# Mutating a minibinder against a RatA family toxin

Our target was a type II toxin-antitoxin system RatA family toxin from a Gammaproteobacteria bacterium.

Target sequence: MTVHSERRTLPFAQEQIFDLVADVERYPDFLPLWQAARSRRSEQDNDLYITDQTLQLGVVQKTFRTETRLQRPDQILVTSTDALFDEFMIKWLLEALPEHSCRVDFSLRCKAASPFLRPIFEVVLGSAAQSIVSAFERRALALYSR

Starting binder sequence: GPAPDYLARALQERLSRLPFRSEADRERMLRALRRIREVAARSRDPLFVISLRFLLGEAASAYEATGGRDTSESNATLDRLERILDAA

Backbone model:
């Protein structure tokens, strides 16, 4: 089981951070863990997205499906019923602060179904989770030029 | 460190207990384990080593799922692992 929680204040508007995080198809451009991502909106629910993504886990690539619920601009919730996982949840909570700043609460819970896959996910996701908010901050700086 | 050592021991223990249908099947997987250990001794990339161990674990799981009666999936995974090891 990989569990991570982090709170950061970023010098960007809430909507800027929300739109950056919600655009999962761009993750391969700046997150080395993501090799590919394809996302589509649900035909029945405009705030629900289905994403198929491929992660690079050393010499192994794993493709899996997630469901993303968007509550713009406050929350992004990512869950999965993919057979790869016993449990998968990523949650972003965003709060606007004065002076074009945003409080970001990031949490992740992940348990791979395979006992041999769990240690690789713990190493990869544990490391990536500790740097993910910083990676989004650097991406925001590059895109928004504060 | 903790995760690499745990995986190496767990994999060795699993392979020692796996009811192989033939000596050839057992030797192929044990040879792959030895080759991964040799890579681990010289590698500066722990994620690479962990992922090699994962591939051998997947081959063992595929083998065990049919009791060695259908080795096609296990052999495909071992073929891939061996190609990676040959290049390493």
């Amino acid at each position: 089981m990989t569990v991570h929680s982090e709170r950061r204040t970023l010098p960007f508007a809430q909507e800027q951070i929300f739109d950056l995080v919600a655009d999962v198809e761009r993750y391969p451009d700046f997150l080395p863990l993501w090799q590919a991502a394809r996302s589509r909106r649900s035909e029945q629910d405009n705030d629900l997205y289905i994403t198929d993504q491929t992660l690079q886990l050393g010499v192994v690539q794993k493709t899996f499906r997630t469901e993303t619920r968007l509550q713009r601009p406050d929350q992004i919730l990512v869950t999965s019923t993919d057979a790869l996982f016993d449990e998968f949840m990523i949650k972003w909570l965003l709060e606007a602060l004065p002076e074009h700043s945003c409080r970001v609460d990031f949490s992740l819970r992940c348990k791979a179904a395979s006992p041999f896959l769990r240690p690789i996910f713990e190493v990869v996701l544990g490391s990536a989770a500790q740097s993910i908010v910083s990676a989004f901050e650097r991406r925001a700086l590059a895109l928004y030029s504060r | 460190g903790p995760a690499p050592d745990y995986l190496a021991r767990a994999l060795q223990e699993r392979l020692s207990r796996l009811p192989f249908r033939s000596e050839a099947d057992r030797e192929r997987m044990l040879r792959a384990l030895r080759r991964i250990r040799e890579v681990a001794a010289r590698s500066r990339d722990p994620l690479f080593v962990i992922s090699l161990r994962f591939l051998l674990g997947e081959a063992a799981s595929a083998y065990e799922a049919t009791g060695g009666r259908d080795t096609s999936e296990s052999n495909a995974t071992l073929d891939r692992l061996e190609r990676i090891l040959d290049a390493a």

The structures here were predicted, and every verdict on binding was computed from them rather than measured.

## Step 1: A88S

With A88S, the binder was expected to bind about as tightly as the starting design, our first reference. Binder position 88 sat in a loop at the very end of the chain, and neither alanine nor serine kept up any contact with the target. The added hydroxyl presumably had nothing to work with, and we kept A88.

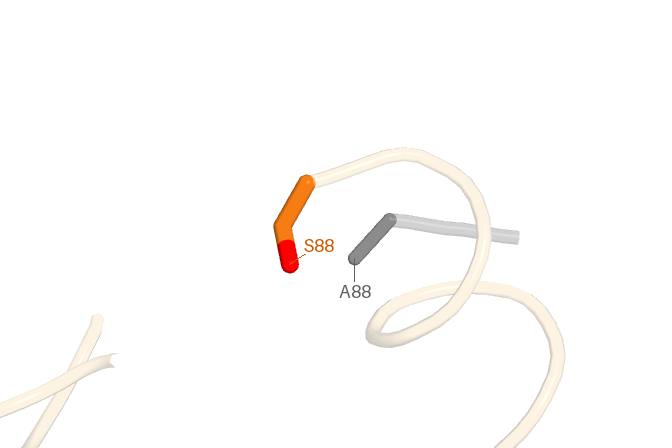
A88S, with the old side chain in gray and the new one in orange; target residues, blue in these close-ups, are too distant to appear here. Dashes in these pictures mark polar contacts in a single prediction; the discussion ignores those that don't recur across predictions.

## Step 2: L55D

Relative to the reference, L55D was predicted to strongly disfavor complex formation. L55, on binder helix 3, had rested against the target's V60, whereas the aspartate variant could not be placed on the target with confidence. A carboxylate is costly to pull out of water, and a valine offers it nothing in return, which may explain the damage. L55 stayed.

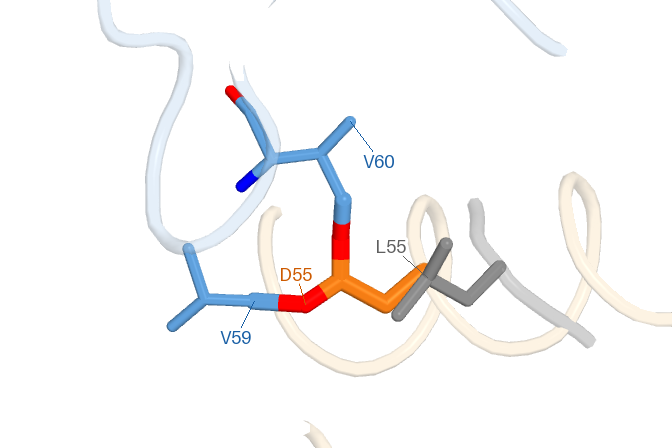
L55D beside the target's V59 and V60.

## Step 3: E58M

Predicted affinity after E58M stood below that of the reference. E58, also on binder helix 3, had only grazed the target's K62, yet with methionine there the binding arrangement became uncertain. Opposite charges attract even without close contact, so the glutamate may have contributed more than that light touch suggested. We kept E58.

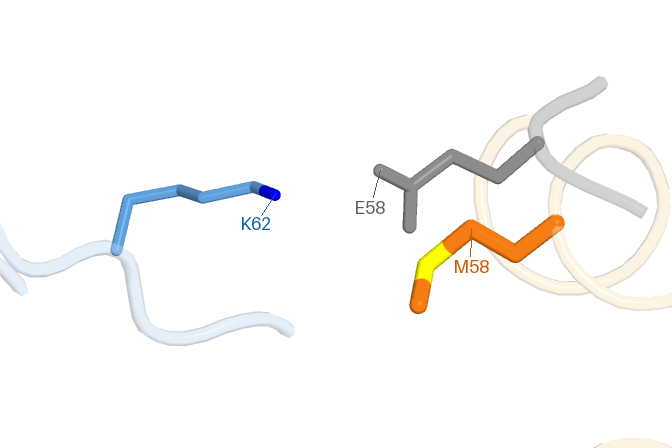
E58M with the target's K62.

## Step 4: I50Y

With I50Y, the binder was expected to hold the target about as tightly as before. From binder helix 3, I50 had leaned on the target's I120 and V123. Tyrosine kept both and reached the target's P119 as well. So there seemed to be room for a ring, but touching more of the target brought no clear benefit, and I50 remained.

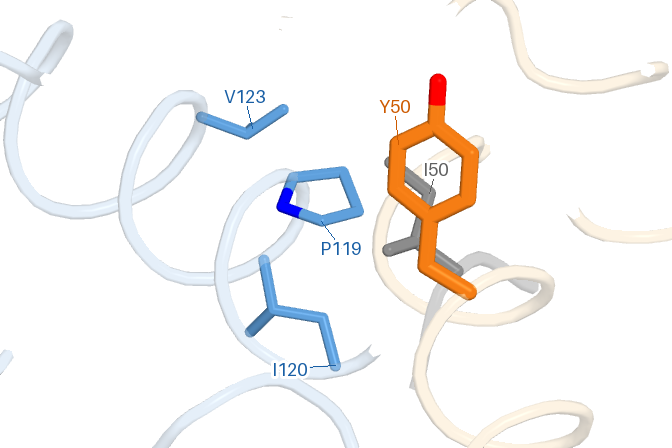
I50Y with the target's P119, I120 and V123.

## Step 5: S51L

In the prediction, S51L seemed to weigh heavily against complex formation. Consider what this serine on binder helix 3 had been doing: it nestled against the target's G58 and hydrogen-bonded to the backbone of the target's V59. A leucine side chain cannot make that bond, and it probably crowded the target loop too. No reliable placement emerged for the variant, and we kept the serine.

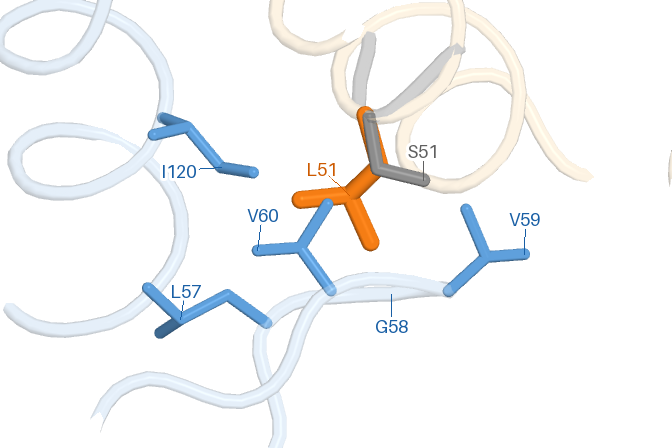
The S51L variant laid onto the reference's pose, with target residues L57, G58, V59, V60 and I120.

## Step 6: S51Y

Computed affinity after S51Y fell far below that of the reference. Again, the serine's close fit at the target's G58 and V59 gave way to an uncertain complex. Tyrosine does have a hydroxyl, but carries it at the far end of a bulky ring. Together with leucine, it suggested that this site needed a small side chain able to hydrogen-bond at short reach. S51 stayed.

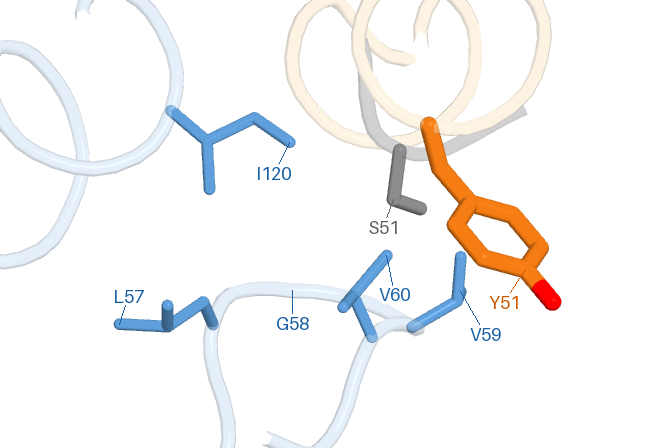
S51Y with target residues L57, G58, V59, V60 and I120.

## Step 7: P46R

With P46R, the binder was expected to bind more tightly. P46, early in binder helix 3, had made no lasting contact with the target, and arginine only brushed the target's V123. Its longer reach or positive charge may have helped, but so faint a contact did not really explain the gain. We carried P46R forward in the new reference.

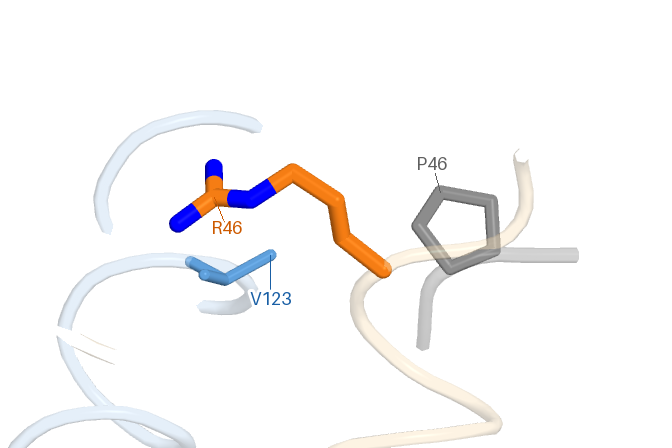
P46R with the target's V123.

## Step 8: L11F

Relative to that new reference, L11F was predicted to strongly favor complex formation. L11, on binder helix 1, had just skimmed the target's F116. Phenylalanine settled against the target's I120, and the binder shifted its position. Binder Y6 gained a hydrogen bond to the target's E122 and a contact with its V123, while binder L7 reached its I120.

Helix 3 gave something up in exchange: binder L47, I50 and F54 lost the target's V124, I120 and F116, respectively. The ring apparently encouraged an orientation that brought more of helix 1 onto the target's hydrophobic helical surface. L11F joined the reference.

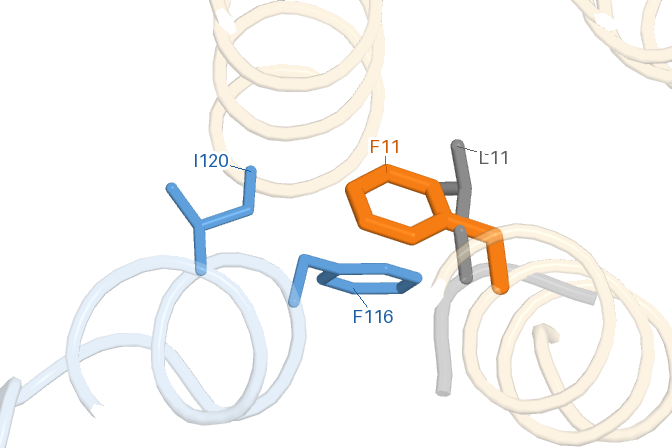
L11F with the target's F116 and I120, the old binder laid onto the new pose.

## Step 9: F11M

Modelled affinity after F11M stood far below that of the reference. Methionine lay against the target's F116 instead of its I120, and the binder moved again. The helix 3 contacts lost in the previous step returned, while binder Y6 let go of the target's P119, E122 and V123. This near reversal suggested that a flexible hydrophobic chain could not stand in for a rigid ring. We kept F11.

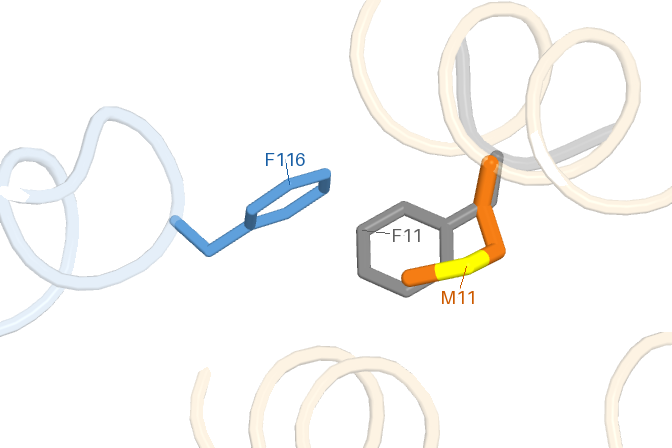
F11M with the target's F116, the old binder laid onto the new pose.

## Step 10: F48L

With F48L, the binder was expected to bind less tightly. F48, on binder helix 3, had pressed against the target's V59, which leucine scarcely reached. Both side chains are hydrophobic, so the likely difference was size and shape, with the broader ring covering the valine better. F48 was retained.

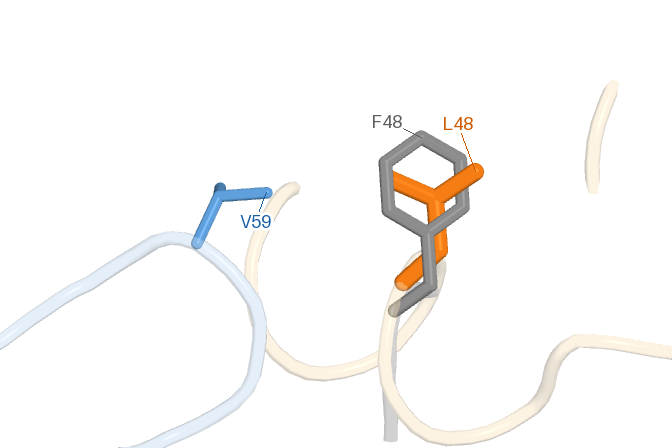
F48L beside the target's V59.

## Step 11: R14F

Compared with the reference, R14F was predicted to disfavor complex formation. R14, on binder helix 1, had lain along the target's P115 and F116. Phenylalanine kept those and added the target's P119, but the binder's neighboring L15 lost its own contact with F116. Perhaps the ring got in its neighbor's way, or perhaps arginine's charge mattered. We stayed with R14.

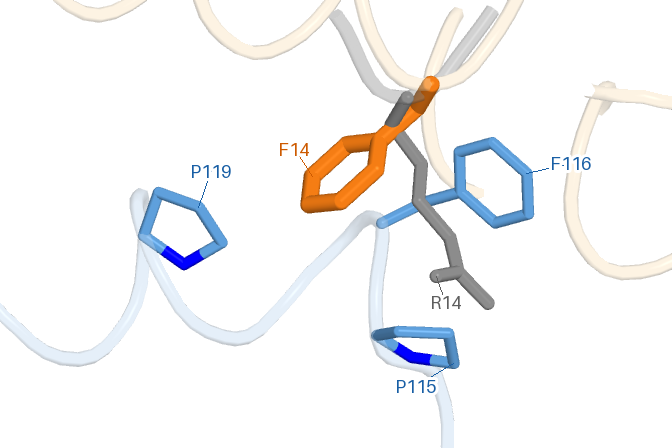
R14F with the target's P115, F116 and P119.

## Step 12: R80L

Predicted affinity after R80L dropped below that of the reference. R80 had reached from binder helix 4 to hydrogen-bond with the backbone of the target's V59. Leucine, shorter and with no donor in its side chain, made no persistent contact. Losing that bond was the simplest explanation, and R80 stayed.

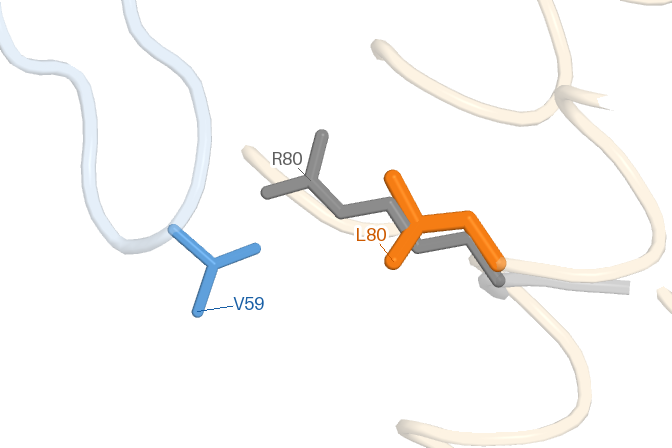
R80L with the target's V59.

## Step 13: G57A

With G57A, the binder was expected to grip the target more tightly. G57, within binder helix 3, had hardly met the target's F116 and L117, whereas alanine sat against both. Its methyl group probably filled a small gap, and alanine also favors a helix more than glycine does. The gain came even though binder Y6 lost its hydrogen bond to the target's E122 and binder F11 left the target's I120. G57A became part of the reference.

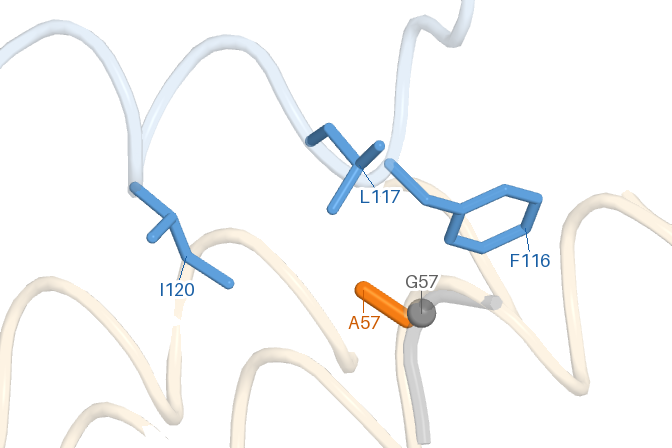
G57A with the target's F116, L117 and I120.

## Step 14: F11L

Relative to the updated reference, F11L was predicted to sharply disfavor complex formation. Binder F11 by now rested on the target's F116, and so did the restored leucine, but the binder changed position. Its L7 and A10 picked up the target's F116, and its L47 the target's I120. Meanwhile binder Y6 lost the target's P119 and V123, and L7 lost the target's I120.

As with methionine, removing the ring pulled Y6 away, so phenylalanine's value seemed to lie in positioning helix 1 more than in any single partner. We kept F11.

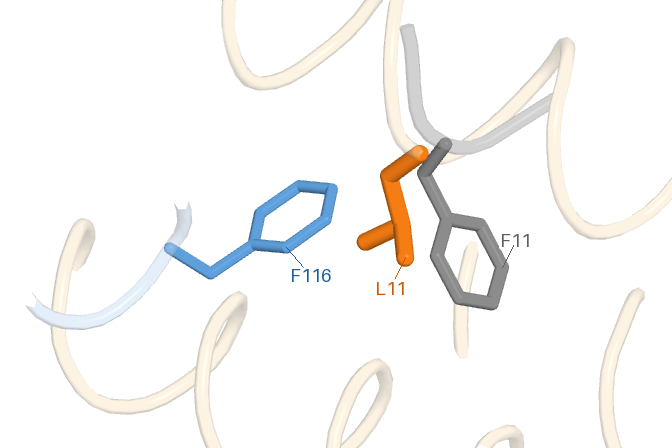
F11L with the target's F116, the old binder laid onto the new pose.

## Step 15: A60W

Computed affinity after A60W lay far below that of the reference. At this position on binder helix 3, alanine and tryptophan both contacted the target's F116. Binder I50 regained the target's I120, but binder L7 lost it, and binder Y6 came off the target's P119 and V123. The large indole may have wedged helix 1 away from its seat. A60 remained.

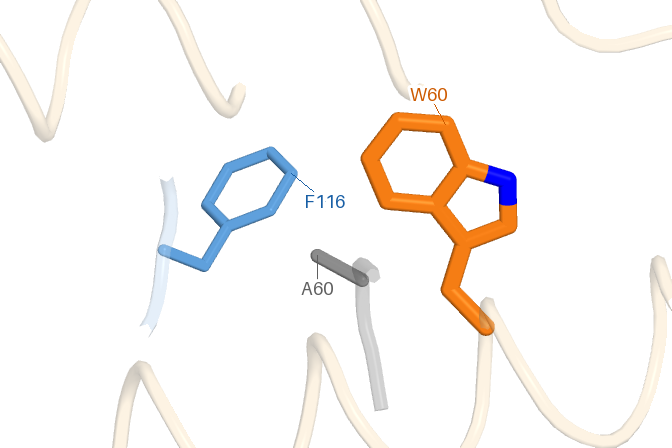
A60W beside the target's F116.

## Step 16: E64M

With E64M, the binder was expected to bind about as tightly as the reference. E64, farther along binder helix 3, had leaned on the target's F116, and methionine touched its P115 too. Binder R14 traded packing against P115 for a hydrogen bond to that residue's backbone and a contact with the target's P119, while binder E58 lost the target's L117. These changes may have cancelled out, and we kept E64.

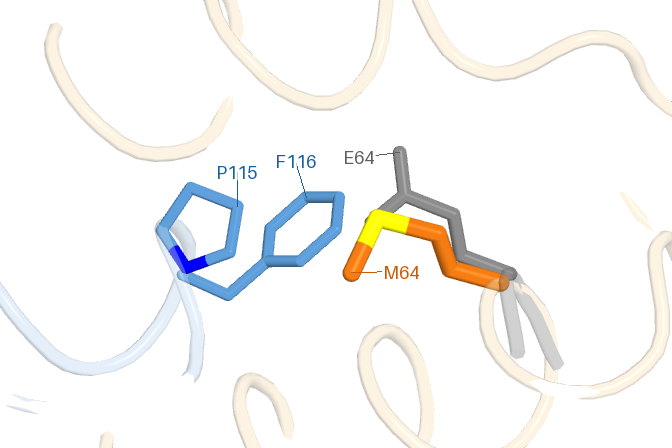
E64M with the target's P115 and F116.

## Step 17: L52K

In the model, L52K seemed to make complex formation much less favorable. Leucine and lysine alike only grazed the target's V59 from binder helix 3, so the direct contact explained little. Elsewhere, binder F48 gained the target's G58, but binder Y6, S51 and E58 lost the target's V123, L57 and L117, respectively. Possibly the charge disturbed the binder's own packing. L52 stayed.

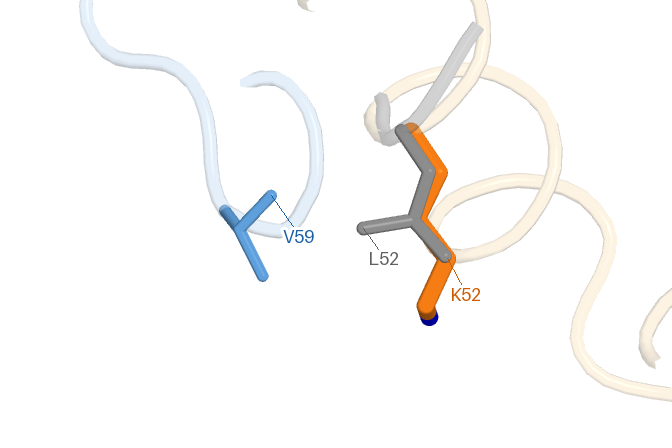
L52K with the target's V59.

## Step 18: E58D

Predicted affinity after E58D stood roughly level with that of the reference. Binder E58 by now formed a salt bridge with the target's K62 and touched its L117, and the shorter aspartate kept just the bridge. Binder L55 gained the target's V59, while binder S51 lost the target's L57. Set beside the earlier methionine, this suggested that charge mattered more than length here. The reference kept E58.

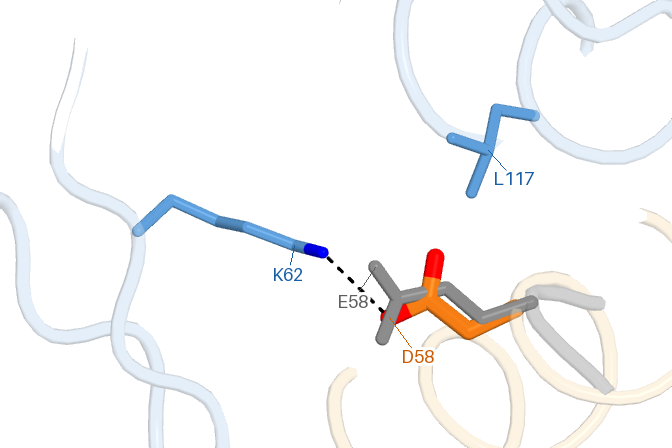
E58D with the target's K62 and L117.

## L11F+P46R+G57A

The best design overall carried L11F+P46R+G57A. It was predicted to bind far better than the starting design, and its interface was modelled with confidence.

Final sequence: GPAPDYLARAFQERLSRLPFRSEADRERMLRALRRIREVAARSRDRLFVISLRFLLAEAASAYEATGGRDTSESNATLDRLERILDAA

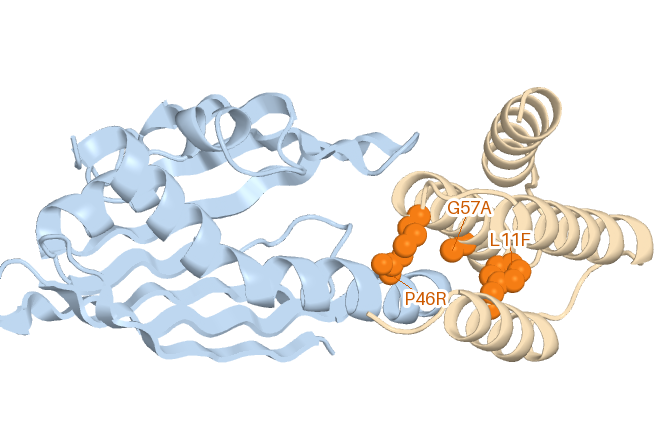
The whole final complex, with the target in pale blue, the binder in pale orange and the side chains of L11F+P46R+G57A as orange spheres.

So what did this target want? The predictions favored a binder that covered two patches. At the target's stretch from L57 to K62, they favored backbone hydrogen bonds to V59 from the binder's small S51 and long R80. Around these they preferred an aromatic residue at binder position 48, a hydrophobic one at 55, and an acid of either length at 58, facing the target's K62. Binder L47, F54 and I84 added hydrophobic contacts, though they were never mutated.

At the target's helical patch from P115 to V123, the predictions favored phenylalanine at binder position 11, apparently to seat Y6 and L7, with R14 alongside. They preferred alanine at binder positions 57 and 60, against the target's F116, and arginine at 46, for less clear reasons.

The changes to avoid, by these predictions, were bulk at binder positions 51 or 60, a charge in place of L52 or L55, a hydrophobic replacement for R14, E58 or R80, and loss of the ring at 11 or 48.